# Designing a minibinder for a HEPN AbiU2-like protein

The target is a HEPN AbiU2-like domain-containing protein from unclassified Elusimicrobiota.

Target sequence: MSIDKITEVAVSLYAIAHSQITHIIDFIDKICKKDFEEHIEFGKAKRNKIGLEFMFFFLHITHRMAIRMLKEETAWELKEEQKKIFMNHTMSSLIEDLEYKRKEFEIALELMLNERQLEYTKYKEFPMKDEGLKDTLLWEFGKHISEAAGYPMNIRLIMGACEEAFTFIDAINWKEWFNKFKK

Starting binder: ESWAARNLRRLIAKTGGNAEIAGALAKIYRFFFESDEEYERFLASLPEDTRRGILAELREFDAH

This is the structural model for those sequences.
Amino acid sequence: MSIDKITEVAVSLYAIAHSQITHIIDFIDKICKKDFEEHIEFGKAKRNKIGLEFMFFFLHITHRMAIRMLKEETAWELKEEQKKIFMNHTMSSLIEDLEYKRKEFEIALELMLNERQLEYTKYKEFPMKDEGLKDTLLWEFGKHISEAAGYPMNIRLIMGACEEAFTFIDAINWKEWFNKFKK
Amino acid sequence: ESWAARNLRRLIAKTGGNAEIAGALAKIYRFFFESDEEYERFLASLPEDTRRGILAELREFDAH
């Protein structure tokens, strides 16, 4: 497997997820407008929070799909490449001088990412037959979205986030992307 | 306590007293606070030594 193929897939999947950030934020905002009479349209801070939680979730889901469908070594190489893309993109958005204290920013971003990744490792992706959504990766993502939106543990927001995330994951042709690595 | 404040406090604790990393975290998290007033109140709530270290780092970032 060439490194060029890993980078191509990592960039493409990152771009696909990044293109969905506005959609997921607006979807959550719409639910809030319907459910909360005094809801004010999300400002920059809430949009940043929800976008960050979505990217943490997507990076985790991509790794789970890769572990399932690729050689373990390749799945970990993809994860490391996606982490680099996330960190570089995030730093370029936040820092004018990318070389000033670069190591400290990289460590800080890695702490943020790793904390959520370790949390997500505890959960199944989807409910088992006849089980509810609780204690699943989707449910935990929904809880983080609900909290980031300012309405912690709101069932309607949790369920909406779960459904939207599932729809998005299901729409990605993971097999087609990962077949670029096989052979 | 808000999402931003709770998460930043937990992350700062994980720095083990490294003011440069804690300062970087605070710089990044500025984008997640709803207002400058909330952000300043959060910084004021930190233990004195931690707050001084972070503020010094934030001043360095602003000067650079």
């Amino acid at each position: 497997m060439s490194i060029d193929k890993i980078t191509e897939v990592a960039v493409s999947l990152y771009a696909i997820a990044h293109s969905q950030i506005t959609h997921i934020i607006d979807f959550i905002d719409k639910i809030c407008k319907k459910d909360f009479e005094e809801h004010i349209e999300f400002g920059k801070a809430k949009r940043n929070k929800i976008g960050l939680e979505f990217m943490f979730f997507f990076l985790h889901i991509t790794h789970r799909m890769a572990i399932r469908m690729l050689k373990e070594e390749t799945a970990w190489e993809l994860k490391e490449e996606q982490k680099k893309i996330f960190m570089n993109h995030t730093m370029s958005s936040l820092i004018e001088d990318l070389e000033y204290k670069r190591k400290e920013f990289e460590i800080a971003l890695e702490l943020m990412l790793n904390e959520r990744q370790l949390e997500y490792t505890k959960y199944k992706e989807f409910p088992m037959k006849d089980e509810g959504l609780k204690d699943t990766l989707l449910w935990e993502f929904g809880k983080h979205i609900s909290e980031a939106a300012g309405y912690p543990m709101n069932i309607r927001l949790i369920m909406g986030a779960c459904e939207e995330a599932f729809t998005f994951i299901d729409a990605i042709n993971w097999k087609e992307w990962f077949n670029k690595f096989k052979k | 306590e808000s999402w931003a404040a709770r998460n930043l406090r937990r992350l700062i604790a994980k720095t083990g007293g490294n003011a440069e990393i804690a300062g970087a975290l605070a710089k990044i998290y500025r984008f997640f606070f709803e207002s400058d007033e909330e952000y300043e109140r959060f910084l004021a709530s930190l233990p004195e030594d931690t707050r001084r270290g972070i503020l010094a780092e934030l001043r360095e970032f602003d000067a650079h």

All structures here are modeled, and every effect on binding is a prediction drawn from them rather than a measurement.

## The helical face and its charged edges

Is changing the binder's I to F at position 21 likely to harm binding? Yes, it is predicted to be far worse than the parent, the best design so far. I21, in helix 2, rests against target E104, I107 and A108. With F, no reliable complex emerges, suggesting that the ring is too bulky.

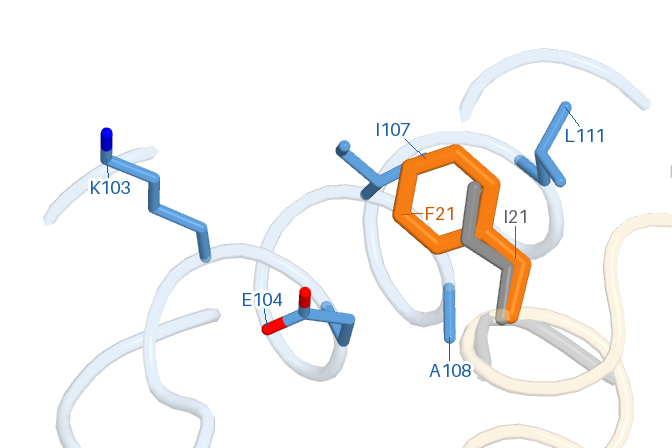
I to F at position 21, overlaid on the parent's pose near target E104, I107 and A108, with the old side chain gray, the new one orange and target residues blue. These views use one predicted model apiece and draw its polar contacts as dashes; a bond that most other predictions lack is treated as absent in the text.

Can W to F at position 3, with E to R at position 60, be regarded as beneficial? No, predicted binding falls sharply. In helix 1, F3 keeps the tryptophan's contacts with target K49, E147 and A148 but loses E53. Position 60, in helix 4, only grazes target Y100 either way. The smaller ring may fit less well, but this trial cannot separate the changes.

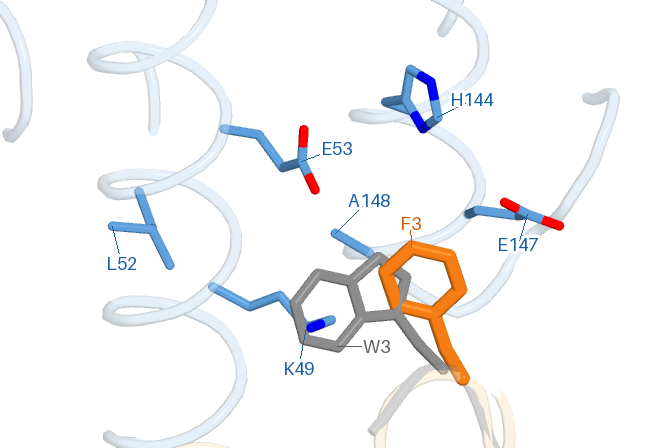
W to F at position 3, near target K49, E53, E147 and A148.

Would passing over E to L at position 34 mean missing a better binder? No, binding is expected to decline steeply. This loop glutamate forms salt bridges with target K46 and K49. Leucine cannot pair with either charge, which may be why the variant has no dependable pose.

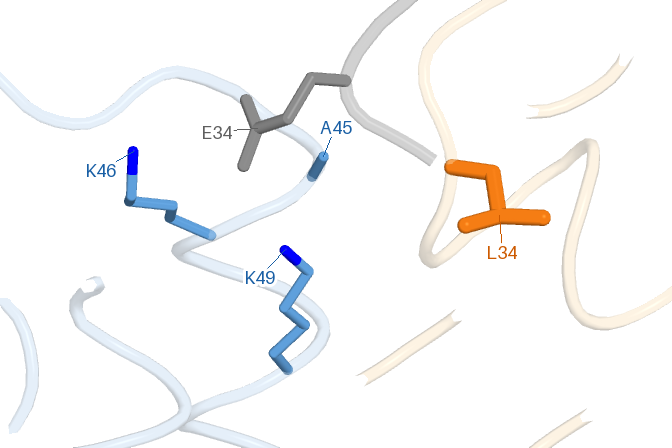
E to L at position 34, overlaid on the parent's pose near target K46 and K49.

Is binding better after E to M at position 1 and E to Q at position 57? Yes, it is predicted to improve, and this variant becomes the parent. Position 1 has no lasting target contact before or after. In helix 4, Q57 trades a salt bridge with target K101 for a hydrogen bond, and in the new parent the binder's E60 pairs with that lysine. Sharing K101 between an amide and an acid may be favorable, though neither change is tested alone.

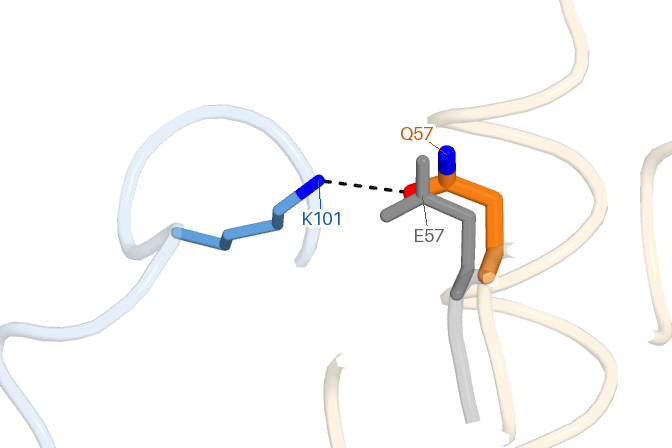
E to Q at position 57, beside target K101.

## The middle of the interface

Is A to K at position 24 likely to be harmful? Yes, the predicted loss is large. The binder's A24, in helix 2, lies against target E104 and F105. Lysine might in principle pair with E104, but no convincing complex forms, probably because there is little room for a long side chain.

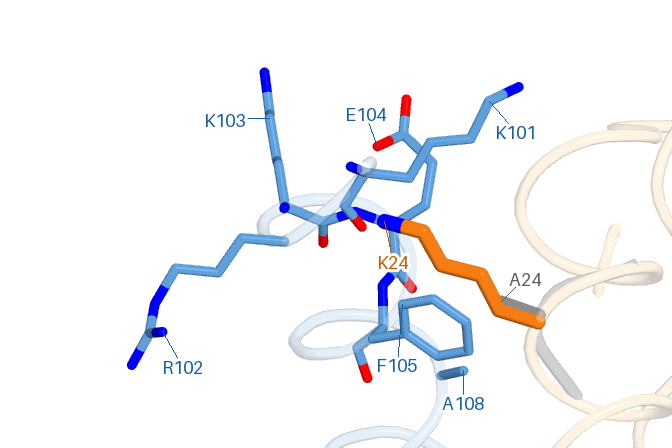
A to K at position 24, overlaid on the parent's pose near target E104, F105 and A108.

Can L to R at position 11 be counted as helpful? No, it is computed to be strongly detrimental. L11, in helix 1, touches target L111, M112 and E115. Arginine leaves the binding mode uncertain. Placing a charge against L111 and M112 likely costs more than an attraction to E115 could repay.

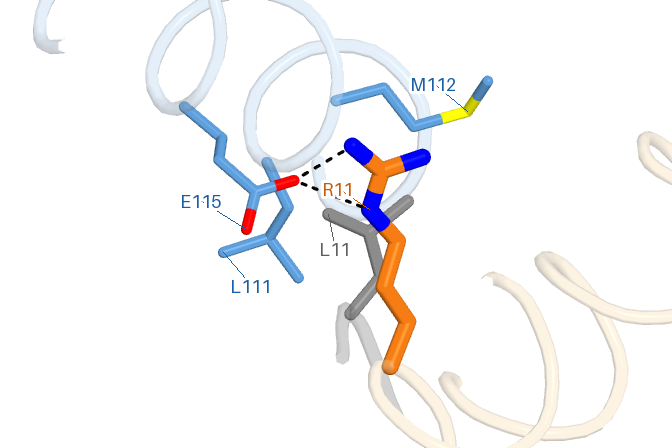
L to R at position 11, near target L111, M112 and E115.

Would skipping A to V at position 24, with E to L at position 60, mean missing a stronger binder? No, modeled binding is much weaker. V24 keeps target E104 and F105 and adds A108, and the binder's N7 gains a hydrogen bond to target R116. L60, however, gives up the salt bridge with target K101. That loss, crowding by the branched valine, or both may outweigh the added contacts.

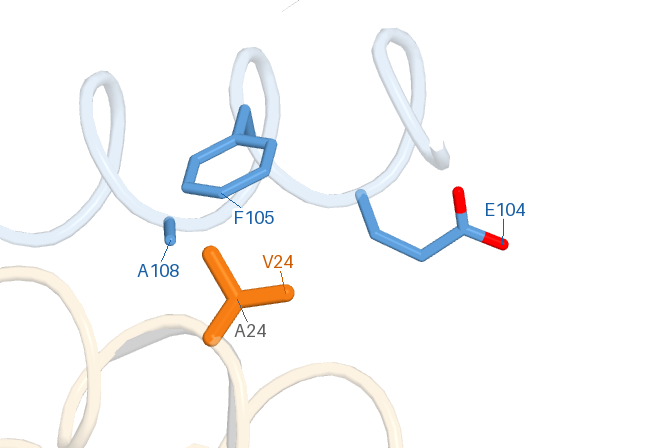
A to V at position 24, near target E104, F105 and A108.

Does binding improve with R to K at position 10 and I to N at position 21? No, it is predicted to be far worse, with no trustworthy pose. R10, in helix 1, forms a salt bridge with target E115. Lysine retains its charge with less reach, while asparagine puts a polar group where I21 meets target I107 and A108. The latter seems the likelier problem, but either could contribute.

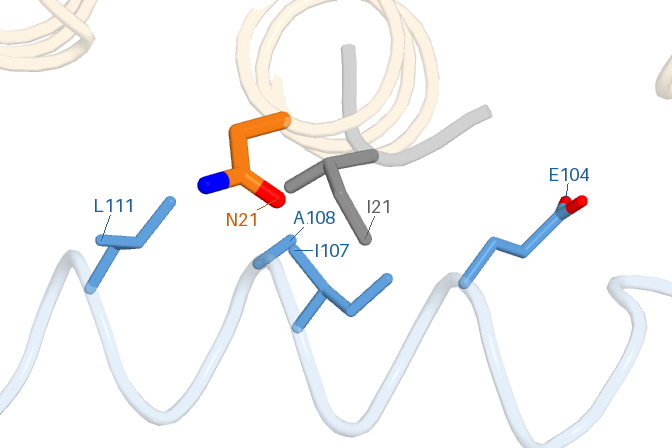
I to N at position 21, near target E104, I107 and A108.

## The patch around target K49

Is E to D at position 34 likely to hurt? No, it is likely neutral, and the parent stays. In this parent, E34 leans on target K46 and forms a salt bridge with K49, whereas D34 bridges to both. Set beside the leucine trial, this suggests that charge matters more here than length.

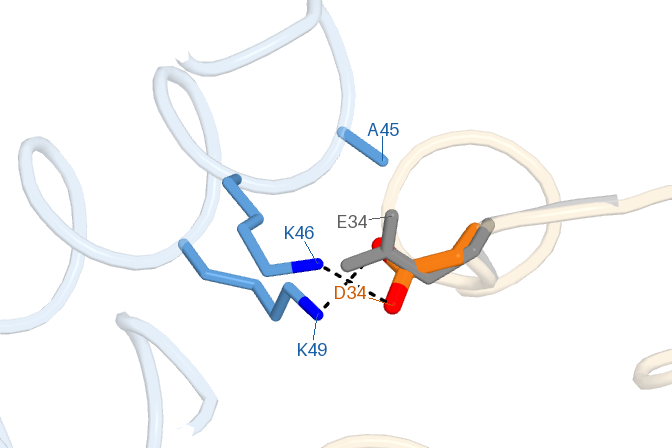
E to D at position 34, near target K46 and K49.

Can W to F at position 3, on its own, be considered beneficial? No, predicted binding drops a long way. W3 lies against target K49, L52, E53, E147 and A148 and hydrogen-bonds to E53. F3 touches only E147 and P152, and the binder's R6, E34 and E60 lose salt bridges. Tryptophan's broad ring and its NH donor, which phenylalanine lacks, appear to help seat the whole binder.

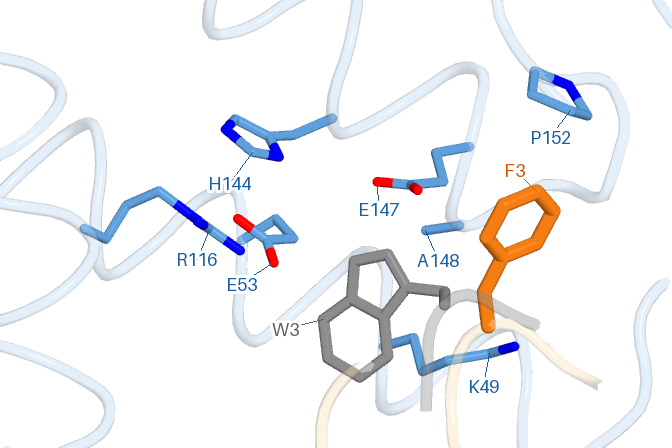
W to F at position 3, near target K49, E53, E147, A148 and P152.

Would leaving out E to D at position 34, with E to K at position 60, forfeit a better binder? No, binding is expected to weaken greatly. D34 still pairs with target K49, but K60 loses the salt bridge to target K101, and the binder's Q57 loses its hydrogen bond there too. Since D34 alone is about neutral, the charge reversal at position 60 is the probable cause.

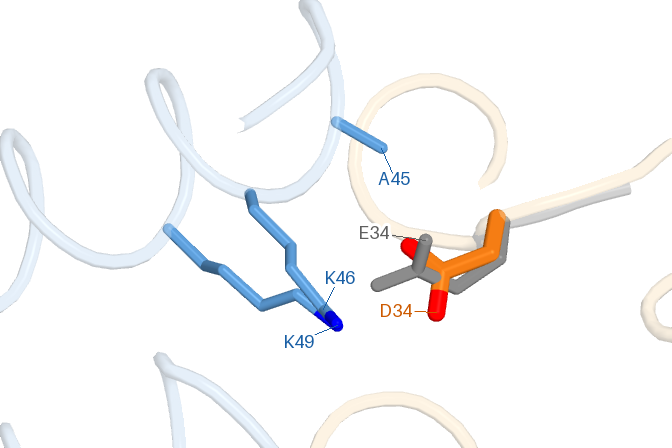
E to D at position 34, beside target A45, K46 and K49.

## Along helix 2 and the loop beyond it

Is binding better after L to V at position 25 and F to Q at position 32? No, it is modeled as far worse, and the binder finds no clear placement. L25 covers target A108 and M112, while F32 sits against target N48, K49 and L52. Valine is shorter and glutamine is polar, so both plausibly erode nonpolar packing, in unknown shares.

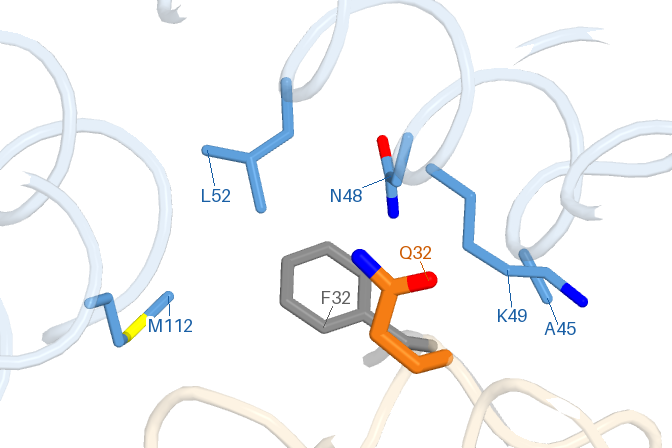
F to Q at position 32, overlaid on the parent's pose near target N48, K49 and L52.

Are N to M at position 7 and E to D at position 20 likely to be harmful? Yes, the computed decline is large. Position 7, in helix 1, brushes target R116 before, and both E115 and R116 after. D20 gains a salt bridge with target K101 but stays near the like-charged E104, with which the binder's I21 loses contact. These shifts do not clearly explain so large a drop.

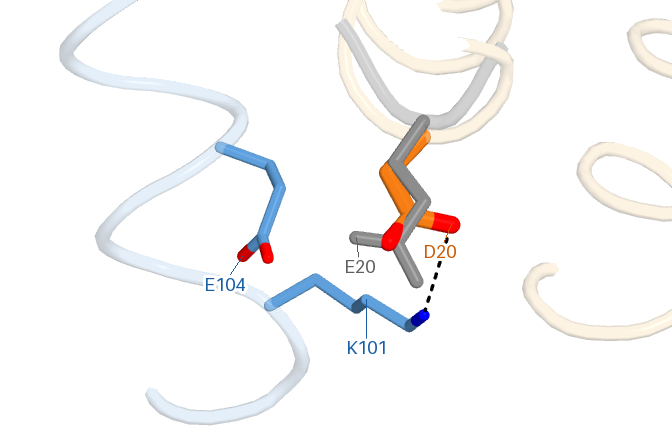
E to D at position 20, near target K101 and E104.

Can N to T at position 7, with L to F at position 25, be regarded as an advantage? No, the pair is predicted to be highly detrimental and yields no credible pose. N7 only skims target R116, while L25 fits against target A108 and M112. A rigid ring may overfill that space, although threonine, a poor helix former, could also matter.

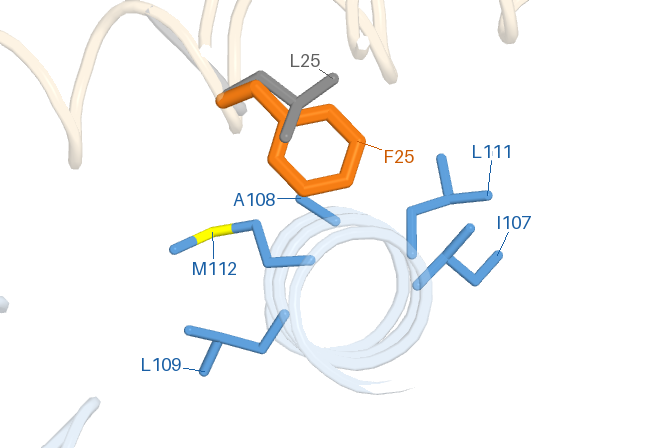
L to F at position 25, overlaid on the parent's pose near target A108 and M112.

Would passing over F to N at position 31 mean missing a better binder? Yes, it is predicted to bind better and becomes the parent. N31 keeps the backbone hydrogen bond to target N48 and the contact with target L94, and adds a hydrogen bond to L94's backbone. The binder's I28 also gains contact with target I95. The amide seems to satisfy a backbone group that phenylalanine cannot.

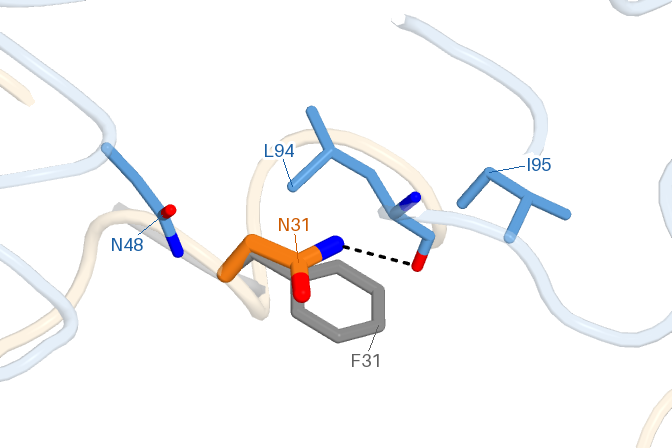
F to N at position 31, near target N48, L94 and I95.

Is binding better after E to L at position 34 in this new parent? No, it is predicted to be far worse. E34 rests on target K46 and pairs with K49, and leucine again leaves no well-defined complex. The apparent need for an acid holds in both backgrounds.

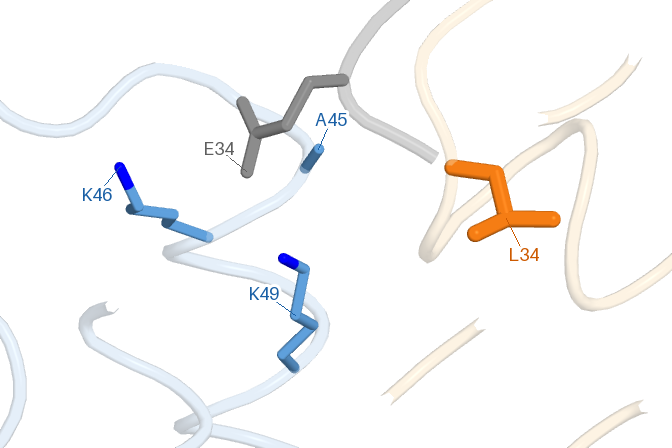
E to L at position 34, overlaid on the parent's pose beside target A45, K46 and K49.

## What this target wants from a binder

The best design carries E to M at position 1, F to N at position 31 and E to Q at position 57. It has a confidently modeled interface and is predicted to bind far better than the start.

Its sequence: MSWAARNLRRLIAKTGGNAEIAGALAKIYRNFFESDEEYERFLASLPEDTRRGILAQLREFDAH

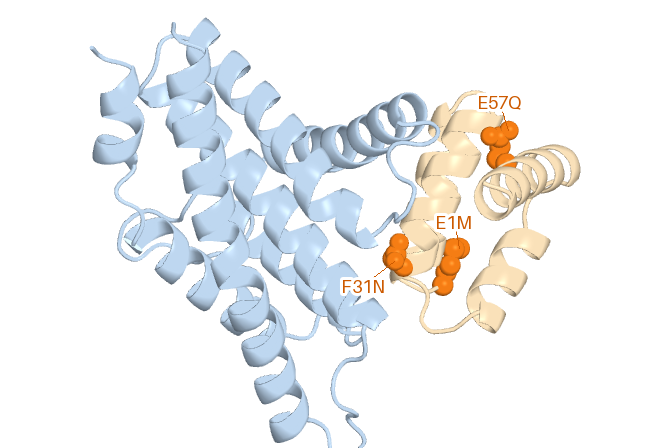
The whole complex, with the target pale blue, the binder pale orange and side chains that differ from the start as orange spheres.

The predictions favor a closely fitted nonpolar center, with the binder's L11, I21, A24, L25 and I28 along the target helix spanning E104 to M112. Charge at position 11, a ring at 21 and lysine at 24 are all disfavored. Binder L25 and F32 also look worth keeping, though they are only changed in pairs.

Around this center, the models prefer tryptophan at binder position 3 to reach target E53, asparagine at 31 for the backbone of target L94, and either acid at 34 for target K46 and K49. Target K101 appears well served by binder Q57 and E60 together. Binder R6, R10 and K14 pair with target E147 and E115, but none is tested alone.

The predictions argue against shrinking the ring at position 3, removing the acid at 34 or 60, and assuming that an extra contact means tighter binding.